Scientist: The target is prolactin-induced protein from the European hedgehog, and the binder is an antibody Fv.

Target sequence: MDMEIQRELENQDEITLKGSLKTELKECMVAKVFLVSSYPMSGPFYYTYTTCLCEDSPKTFYWEFPVVRQVDIALVAKIISEENICTDAISVIPNKGNFTYIRRKLSPQ

Starting design: VH: QVQLVESGPALVKPTQTLTLTCSFSGFSLSTSGVLVSWIRQPPGKALEWLALINRHDQKSYSSSLKTRLTISKDTSKSQVVLTMTNMDPVDTATYYCARLQRLSLLSFYGMDLWGRGTLVTVSS VL: QPVLTQPPSASGTPGQRVTISCSGSSSIIEFGDVSWYQQVPGTAPKLLIYGNSKRPSGVPDRFSGSKSATSASLAISGLQSEDEADYYCAAQVRSENYSDVFGGGTKLTVL

Predicted structure:
């Protein structure tokens, strides 16, 4: 799991956050990927992705939102049981590692 | 030339799945602030927003139709696809795809480019 | 599901000023961007007003928009026969999902 922050040149309070996720397991799993924060954020921050995560198929996720004060955030990936997300493979729920996160502190400009 | 074109027209039987493709040219969905939206209009009735998708594969659906709709994109083909399950005669309408532009995080230019629309008829 | 309410019809004579209203909750009107669309029967809608009050290139300045907390208005001054069309308000709100909603439309008749 990795996180990269980009800022828009024309709007310095607006951030593009890039999250990357991959599995080292040989099985497919359904992941819910979302952000959490120490302080209430604007609506776009709360968009939640649902994706099929397989070996050698890393996924990239983006959020665009304003940051108007210093805040602690986390990128969270949670393995869930949802049908019809992994159409070409059987998905599993591992006994361990079904919840992971990475933290970052964000500041205005 | 900057345009969007919907596939069809289509005749669909009740319970079948509708698949519509929006093919566009002269702009790219990979451009920041560009979204593609689907809207329908039953004959003689109001416009109804259905769904949209942006360059980051973030999707939004009309709450009343959410369980029946799936939107997807193929940026390399300049295409957006709408799938609607369990069609019913009340779903008979002209279906439009449109470009929605965001000027900033807080402001929108609106749907400044529309396809000509495609008629979808649902009958037994 | 958010709702935008418009009068079903409006009318005026050439040269008059006509106002079309659009009512909704403050969660979509005050905190969203309101746009207006003109639809001539048998054609696709055309963007007329965006960002509550701004005009795209090629739209005459006799079309104007404004809003308050729960209401938006489209005004057409110097009414012309070609202004006879359906008019829709719409709101775009940047929430966790992008949200979009259209009003029920107003049929404008030029007498």
């Amino acid at each position: 799991m990795d996180m990269e922050i980009q800022r828009e040149l024309e709007n310095q309070d607006e951030i593009t956050l890039k999250g990357s996720l991959k599995t080292e397991l040989k099985e497919c799993m359904v992941a819910k990927v979302f952000l959490v924060s120490s302080y209430p954020m604007s609506g776009p921050f709360y968009y939640t992705y649902t994706t099929c995560l397989c070996e050698d198929s890393p996924k990239t996720f983006y959020w665009e939102f304003p940051v108007v004060r210093q805040v602690d955030i986390a990128l969270v990936a949670k393995i869930i049981s949802e049908e019809n997300i992994c159409t070409d493979a059987i998905s599993v729920i591992p006994n361990k590692g079904n919840f992971t996160y990475i933290r970052r502190k964000l500041s205005p400009q | 030339q900057v345009q969007l074109v919907e596939s069809g027209p289509a005749l669909v039987k009740p319970t079948q799945t509708l698949t519509l493709t929006c093919s566009f040219s002269g702009f790219s969905l990979s451009t920041s602030g560009v979204l593609v939206s689907w809207i329908r209009q039953p004959p003689g009735k109001a416009l109804e927003w259905l769904a949209l998708i942006n360059r980051h594969d973030q999707k939004s659906y009309s709450s009343s139709l959410k369980t029946r709709l799936t939107i997807s994109k193929d940026t390399s083909k300049s295409q957006v696809v709408l799938t609607m399950t369990n069609m019913d005669p009340v779903d008979t309408a002209t279906y439009y795809c449109a470009r929605l532009q965001r000027l900033s995080l807080l402001s929108f230019y609106g749907m400044d480019l529309w396809g000509r629309g495609t008629l979808v008829t649902v009958s037994s | 599901q958010p709702v935008l309410t418009q009068p079903p019809s409006a009318s005026g004579t050439p040269g008059q000023r006509v106002t079309i209203s659009c009512s909704g909750s403050s969660s979509i009107i005050e905190f969203g961007d309101v746009s207006w669309y003109q639809q001539v029967p048998g054609t696709a809608p055309k963007l007329l007003i965006y960002g509550n009050s701004k005009r795209p290139s090629g739209v005459p300045d006799r079309f104007s928009g404004s809003k308050s907390a729960t209401s938006a208005s489209l005004a057409i001054s110097g009414l012309q026969s070609e202004d006879e069309a359906d008019y829709y308000c719409a709101a775009q709100v940047r929430s966790e999902n992008y949200s979009d909603v259209f009003g029920g439309g107003t049929k404008l008749t030029v007498l």

Where is the site?

Colleague: It spans target strands carrying acidic Glu14 and Glu64 and the rings of Tyr49, Tyr62, Phe65 and Pro66, plus a helix and loop around Pro44, Tyr46 and Tyr47. Every structure and effect on binding here is a computational prediction, not a measurement. HC and LC mark the binder's heavy and light chains, each numbered sequentially; residues without either label are the target's.

Scientist: The first round makes HC L106T and LC E96P. Can this variant out-bind the starting design?

Colleague: Yes, it is predicted to, and it becomes the template, the best design so far, on which new changes are made. In CDR-L3, LC Pro96 rests against Tyr46 as the glutamate does, while HC position 106 in CDR-H3 has no stable contact either way. Proline may stiffen the loop, but the contacts don't explain the gain.

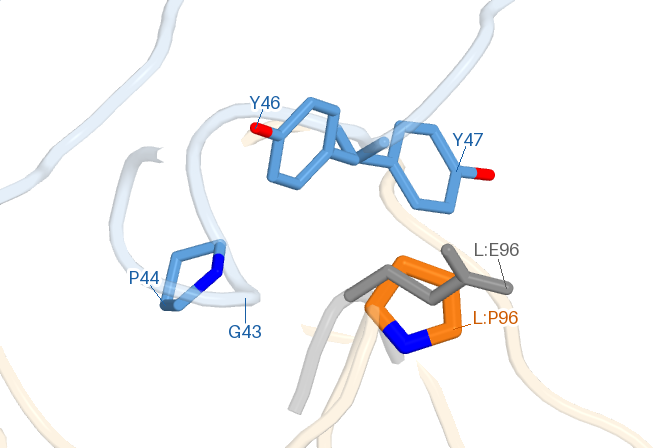
LC E96P near target Pro44 and Tyr46, with the old side chain gray, the new one orange and target residues blue. In every panel, a dashed line is a polar contact in that particular model; the text counts only contacts that most of the models share.

Scientist: Is binding diminished with HC L105R and LC S95N?

Colleague: Yes, predicted binding is greatly diminished. HC Leu105 in CDR-H3 lies against Glu14, Phe65 and Pro66, whereas arginine only grazes Asp13. The antibody shifts, and HC Arg102 loses its salt bridge to Glu64. LC position 95 stays free, so a charge on that largely nonpolar patch is the likelier cause.

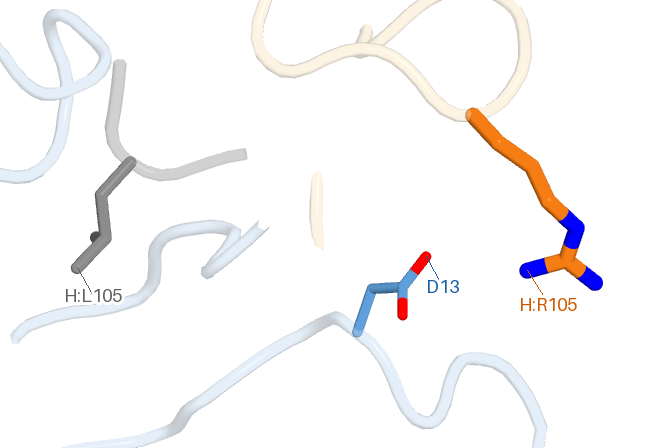
HC L105R near target Asp13, with the old binder laid onto the new pose.

Scientist: With HC Q58L and HC K59R, does the antibody still hold on as well?

Colleague: No, it is modelled to hold far less well, with no reliable placement. In the template's CDR-H2, HC Gln58 touches Tyr47 and Tyr49 and hydrogen-bonds to Tyr49 and the Tyr62 backbone, while the HC Lys59 backbone bonds to Tyr47. Leucine's side chain cannot hydrogen-bond, which may explain the loss.

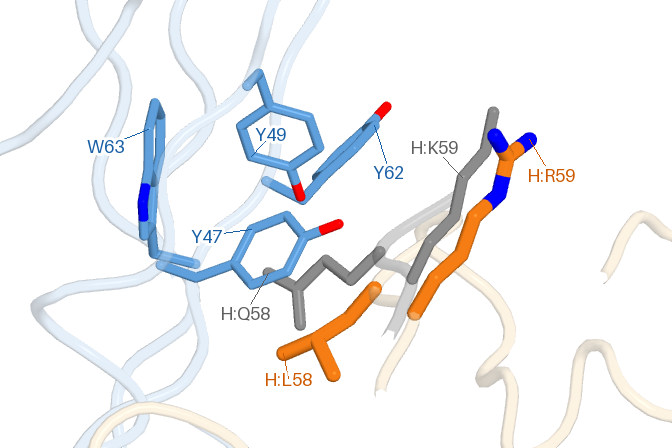
HC Q58L and HC K59R with target Tyr47, Tyr49 and Tyr62.

Scientist: Do HC K59L and LC P96L lose or gain affinity relative to the template?

Colleague: They lose predicted affinity. HC Leu59 keeps the backbone bond to Tyr47, but LC Leu96 gives up proline's contact with Tyr46. Either that or the missing lysine charge could be responsible.

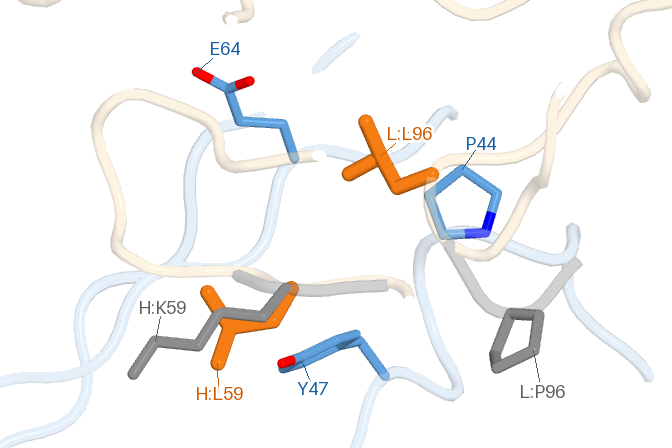
LC P96L and HC K59L with target Pro44, Tyr47 and Glu64, the old binder laid onto the new pose.

Scientist: Can a variant with HC R55D and HC L105S out-bind the template?

Colleague: No, it is predicted to fall far short, and its position is uncertain. HC Arg55 in CDR-H2 forms salt bridges with Glu10 and Glu64, which would probably repel aspartate. Small, polar serine also seems a poor substitute for HC Leu105 against Phe65 and Pro66.

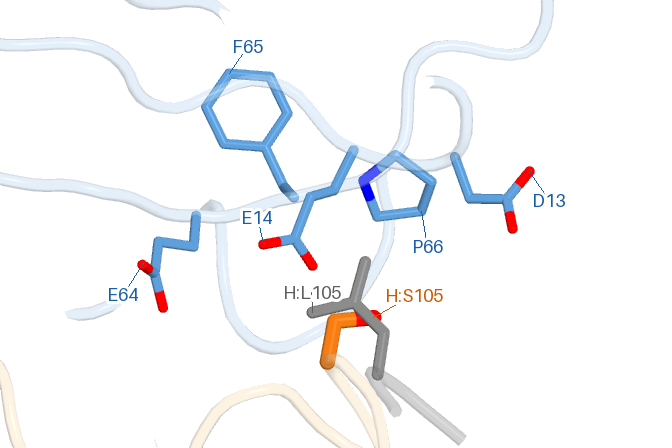
HC L105S with target Glu14, Phe65 and Pro66, the variant laid onto the earlier pose.

Scientist: Is binding diminished with HC R102K and HC L105H, both in CDR-H3?

Colleague: Yes, sharply, in the prediction. HC Lys102 trades arginine's Glu64 salt bridge for a hydrogen bond to Asn11 and contact with Glu14 and Pro66. HC His105 leaves leucine's patch and just brushes Asp13. The antibody moves, breaking the bonds from HC His56 to Glu64 and HC Gln58 to Tyr49. The patch may again disfavor a polar replacement.

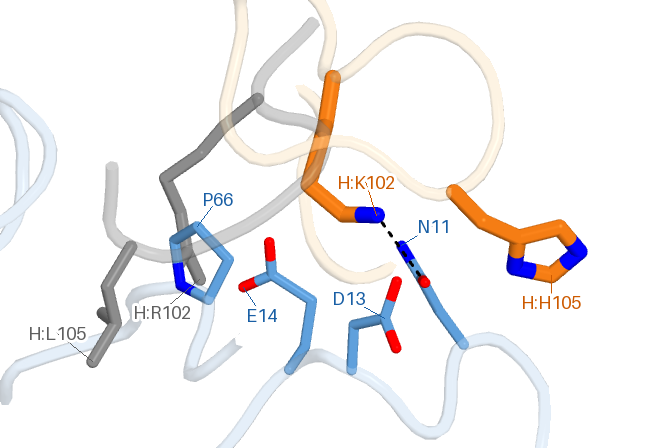
HC R102K and HC L105H with target Asn11, Asp13, Glu14 and Pro66, the old binder laid onto the new pose.

Scientist: Does the variant with HC H56N and HC L105F hold on as well as before?

Colleague: No, its computed hold is much weaker. HC Phe105 keeps leucine's partners and adds Pro44 and Glu64. In CDR-H2, HC Asn56 still meets Tyr62 and gains a backbone bond to Tyr49, but loses histidine's packing and hydrogen bond with Glu64. That loss may matter, or phenylalanine may be too bulky.

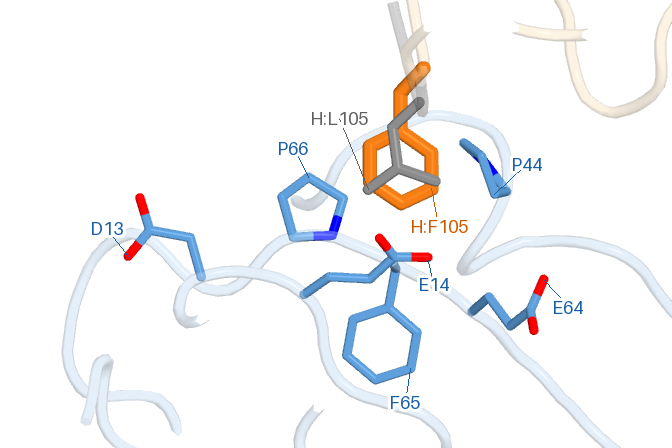
HC L105F with target Glu14, Pro44, Glu64, Phe65 and Pro66.

Scientist: Tell me whether HC S32K with LC N97F loses or gains affinity.

Colleague: It gains predicted affinity and becomes the template. HC Ser32 in CDR-H1 has no lasting contact, but lysine reaches Glu10 and Glu14 to form salt bridges. LC Phe97 in CDR-L3 meets Tyr47 as asparagine does, now ring against ring. Both could contribute.

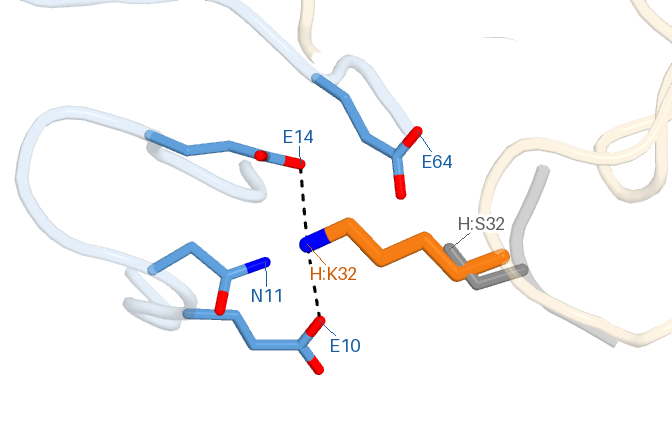
HC S32K with target Glu10, Asn11, Glu14 and Glu64.

Scientist: Can HC H56W with HC Q58N out-bind this template?

Colleague: No, it falls short in the prediction. HC Trp56 preserves histidine's contacts with Tyr62 and Glu64. HC Asn58 still touches Tyr47 and bonds to Tyr49, but loses the Tyr49 packing and the bond to the Tyr62 backbone. Being a carbon shorter than glutamine, it probably lacks the reach.

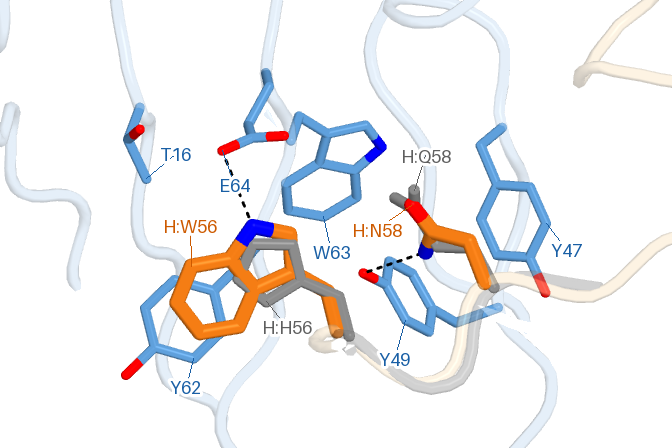
HC Q58N and HC H56W with target Tyr47, Tyr49, Tyr62 and Glu64.

Scientist: This round pairs HC K32V with HC K59L. Is binding diminished?

Colleague: Yes, modelled binding is diminished. HC Val32 merely skims Glu8, giving up the bridges to Glu10 and Glu14, while HC Leu59 retains the backbone bond to Tyr47. New links from HC Arg55 to Glu8 and from the HC Leu105 backbone to Glu14 apparently cannot offset removing positive charge near an acidic site.

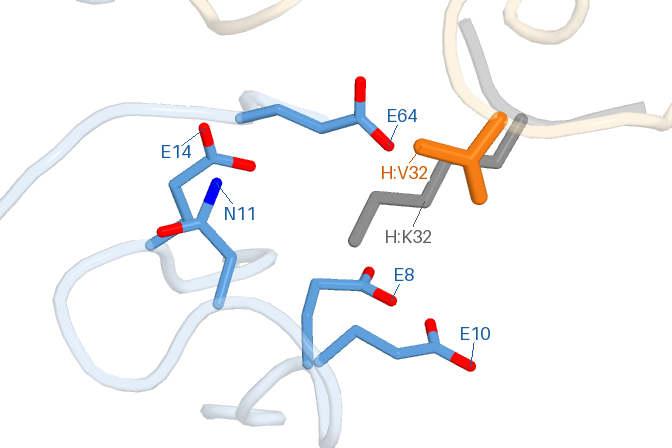
HC K32V with target Glu8, Glu10 and Glu14.

Scientist: With HC Q58M and LC P96M, is the hold as good as before?

Colleague: No, it is expected to be far poorer. HC Met58 fits against Tyr47 and Tyr49 but makes none of glutamine's hydrogen bonds. LC Met96 leans on Tyr46, which proline only brushes in this template, while LC Tyr98 loses Pro44. Packing alone may be insufficient at HC position 58.

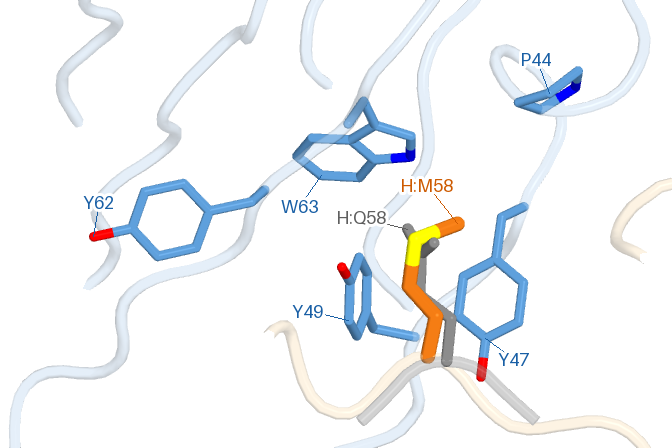
HC Q58M with target Tyr47, Tyr49 and Tyr62.

Scientist: Is affinity lost or gained with HC H56T and HC L105G?

Colleague: Much predicted affinity is lost, and no dependable arrangement emerges. Threonine probably cannot span Tyr62 and Glu64 as HC His56 does, and glycine has no side chain to replace HC Leu105 against Glu14, Glu64, Phe65 and Pro66.

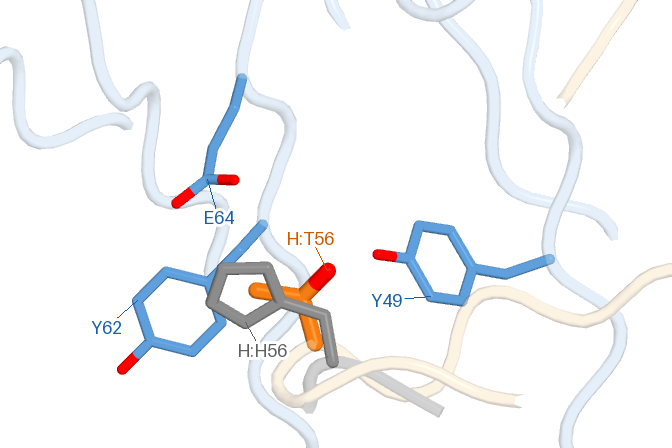
HC H56T with target Tyr49, Tyr62 and Glu64.

Scientist: Can HC Q58T with HC K59Y out-bind the template?

Colleague: No, it is computed to fall far short. HC Thr58 keeps the Tyr47 contact and Tyr49 hydrogen bond but, like asparagine, misses the Tyr49 packing and the Tyr62 backbone. HC Tyr59 keeps the backbone bond to Tyr47, and LC Pro96 settles onto Tyr46. Reach again looks important, though the added tyrosine may also cost something.

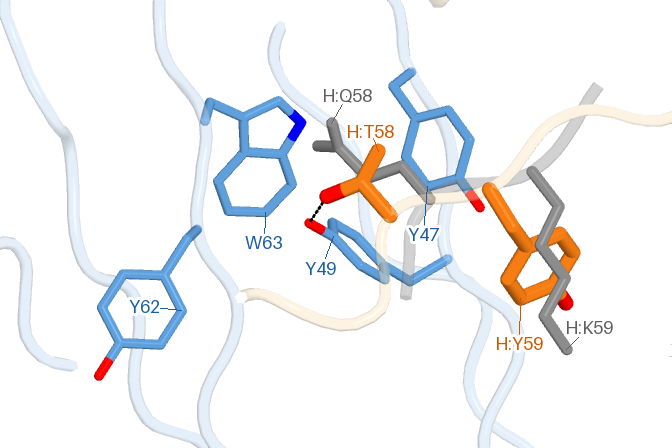
HC Q58T and HC K59Y with target Tyr47, Tyr49 and Tyr62.

Scientist: Is binding diminished with HC H56W and HC R102L?

Colleague: No; it is predicted to be enhanced, and this becomes the template. HC Trp56 keeps histidine's packing against Tyr62 and Glu64 and its hydrogen bond to Glu64. HC Leu102 has no consistent contact, forfeiting arginine's bridges to Glu14 and Glu64, while the HC Leu105 backbone gains a bond to Glu14. The larger ring or a resettled CDR-H3 may help. Tryptophan's success here also points to HC Q58N as the problem in its earlier pairing.

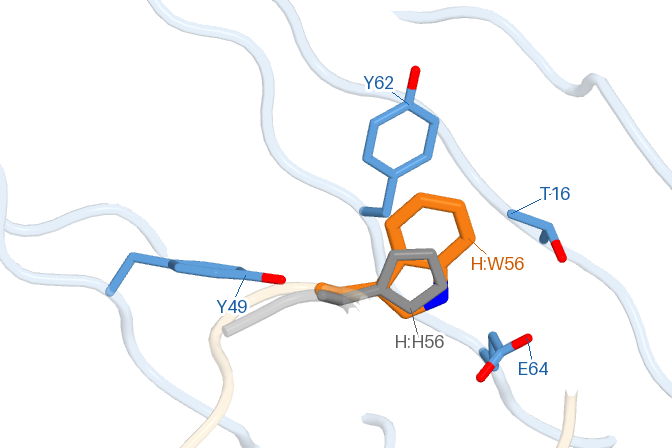
HC H56W with target Thr16, Tyr49, Tyr62 and Glu64.

Scientist: Does the variant with HC R55S and LC R94V still hold on as well?

Colleague: No, its predicted hold is far weaker, with no trustworthy placement. Serine cannot replace the salt bridge from HC Arg55 to Glu64. LC Arg94 in CDR-L3 only grazes Gly43 and Pro44, so I suspect the HC change more, although both remove positive charge.

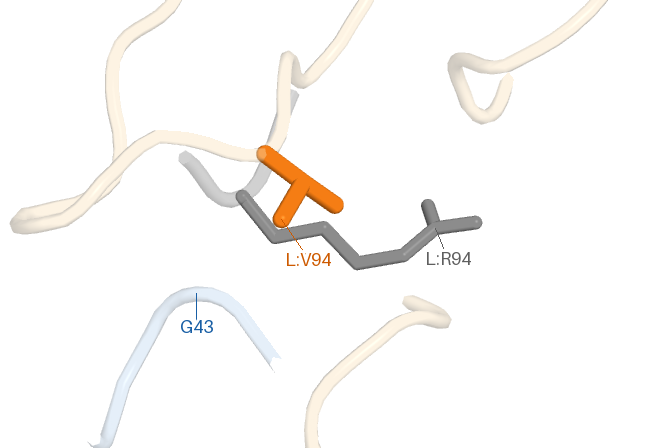
LC R94V near target Gly43, with the variant laid onto the earlier pose.

Scientist: Tell me whether HC R55G with HC D57Y loses or gains affinity.

Colleague: It loses heavily in the prediction, and where it sits is unclear. Glycine removes the arginine that pairs with Glu64 and may loosen CDR-H2. Nearby HC Asp57 only brushes Tyr47 in the template, though a bulky tyrosine could add strain.

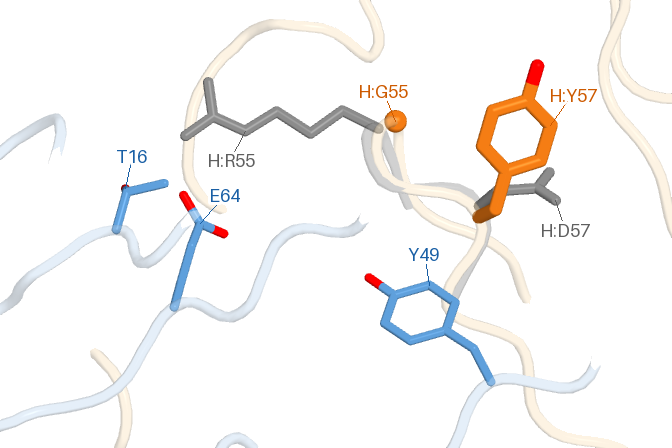
HC D57Y and HC R55G with target Thr16, Tyr49 and Glu64, the variant laid onto the earlier pose.

Scientist: Can HC D57G with LC Y98H out-bind the template?

Colleague: No, it is predicted to fall far short. HC Gly57 skims Tyr47 just as aspartate does, but LC His98 in CDR-L3 loses tyrosine's contact with Pro44, and the HC Leu105 backbone bond to Glu14 disappears. Lost ring packing or a floppier CDR-H2 could be the cause.

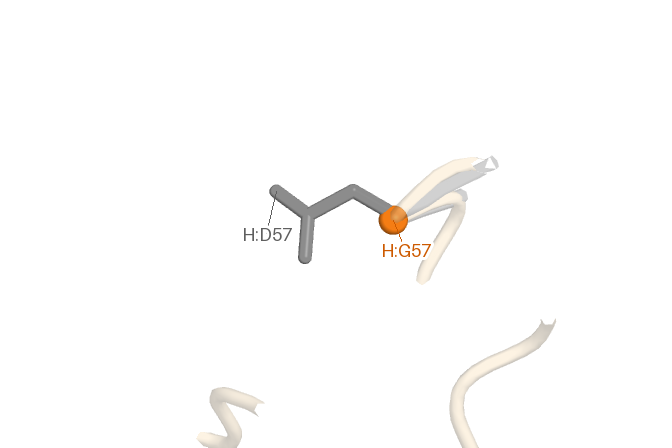
HC D57G, with no target residue close enough to be drawn.

Scientist: Which design is best overall?

Colleague: The template from round fourteen, carrying HC S32K, H56W, R102L and L106T with LC E96P and N97F. It is predicted to bind far better than the start, with a confidently modelled interface.

Final design: VH: QVQLVESGPALVKPTQTLTLTCSFSGFSLSTKGVLVSWIRQPPGKALEWLALINRWDQKSYSSSLKTRLTISKDTSKSQVVLTMTNMDPVDTATYYCARLQLLSLTSFYGMDLWGRGTLVTVSS VL: QPVLTQPPSASGTPGQRVTISCSGSSSIIEFGDVSWYQQVPGTAPKLLIYGNSKRPSGVPDRFSGSKSATSASLAISGLQSEDEADYYCAAQVRSPFYSDVFGGGTKLTVL

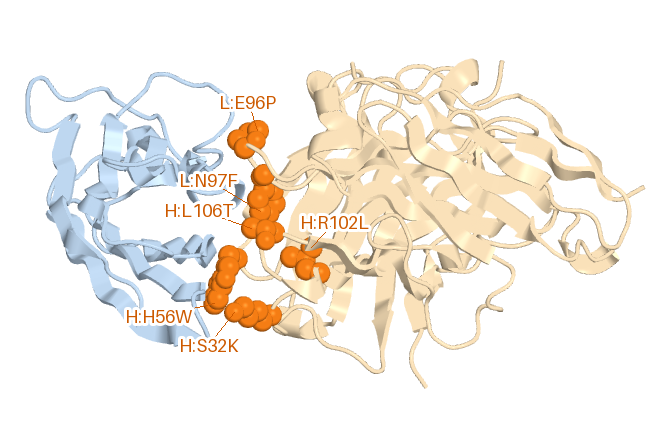
The whole final complex, with the target pale blue, the binder pale orange and side chains that differ from the start as orange spheres.

Scientist: What does this target want from a binder?

Colleague: The changes come in pairs, so individual preferences are inferences. The predictions favor well-placed positive charges: HC Lys32 by Glu14 and HC Arg55 by Glu64. Not every salt bridge is needed, since HC Arg102 can give way to leucine alongside HC Trp56.

They also favor a hydrogen-bonding ring at HC position 56 against Tyr62 and Glu64, the long amide of HC Gln58 reaching Tyr49 and the Tyr62 backbone, and nonpolar HC Leu105 over Phe65 and Pro66. Around these, the HC Lys59 backbone bonds to Tyr47, HC Thr106 meets Pro66, and aromatic LC Phe97 and LC Tyr98 cover Tyr47 and Pro44 respectively.

They argue against removing the charge of HC Lys32 or HC Arg55, shrinking HC position 56, shortening HC Gln58 or making it nonpolar, and replacing HC Leu105, even with a residue that touches more of the target.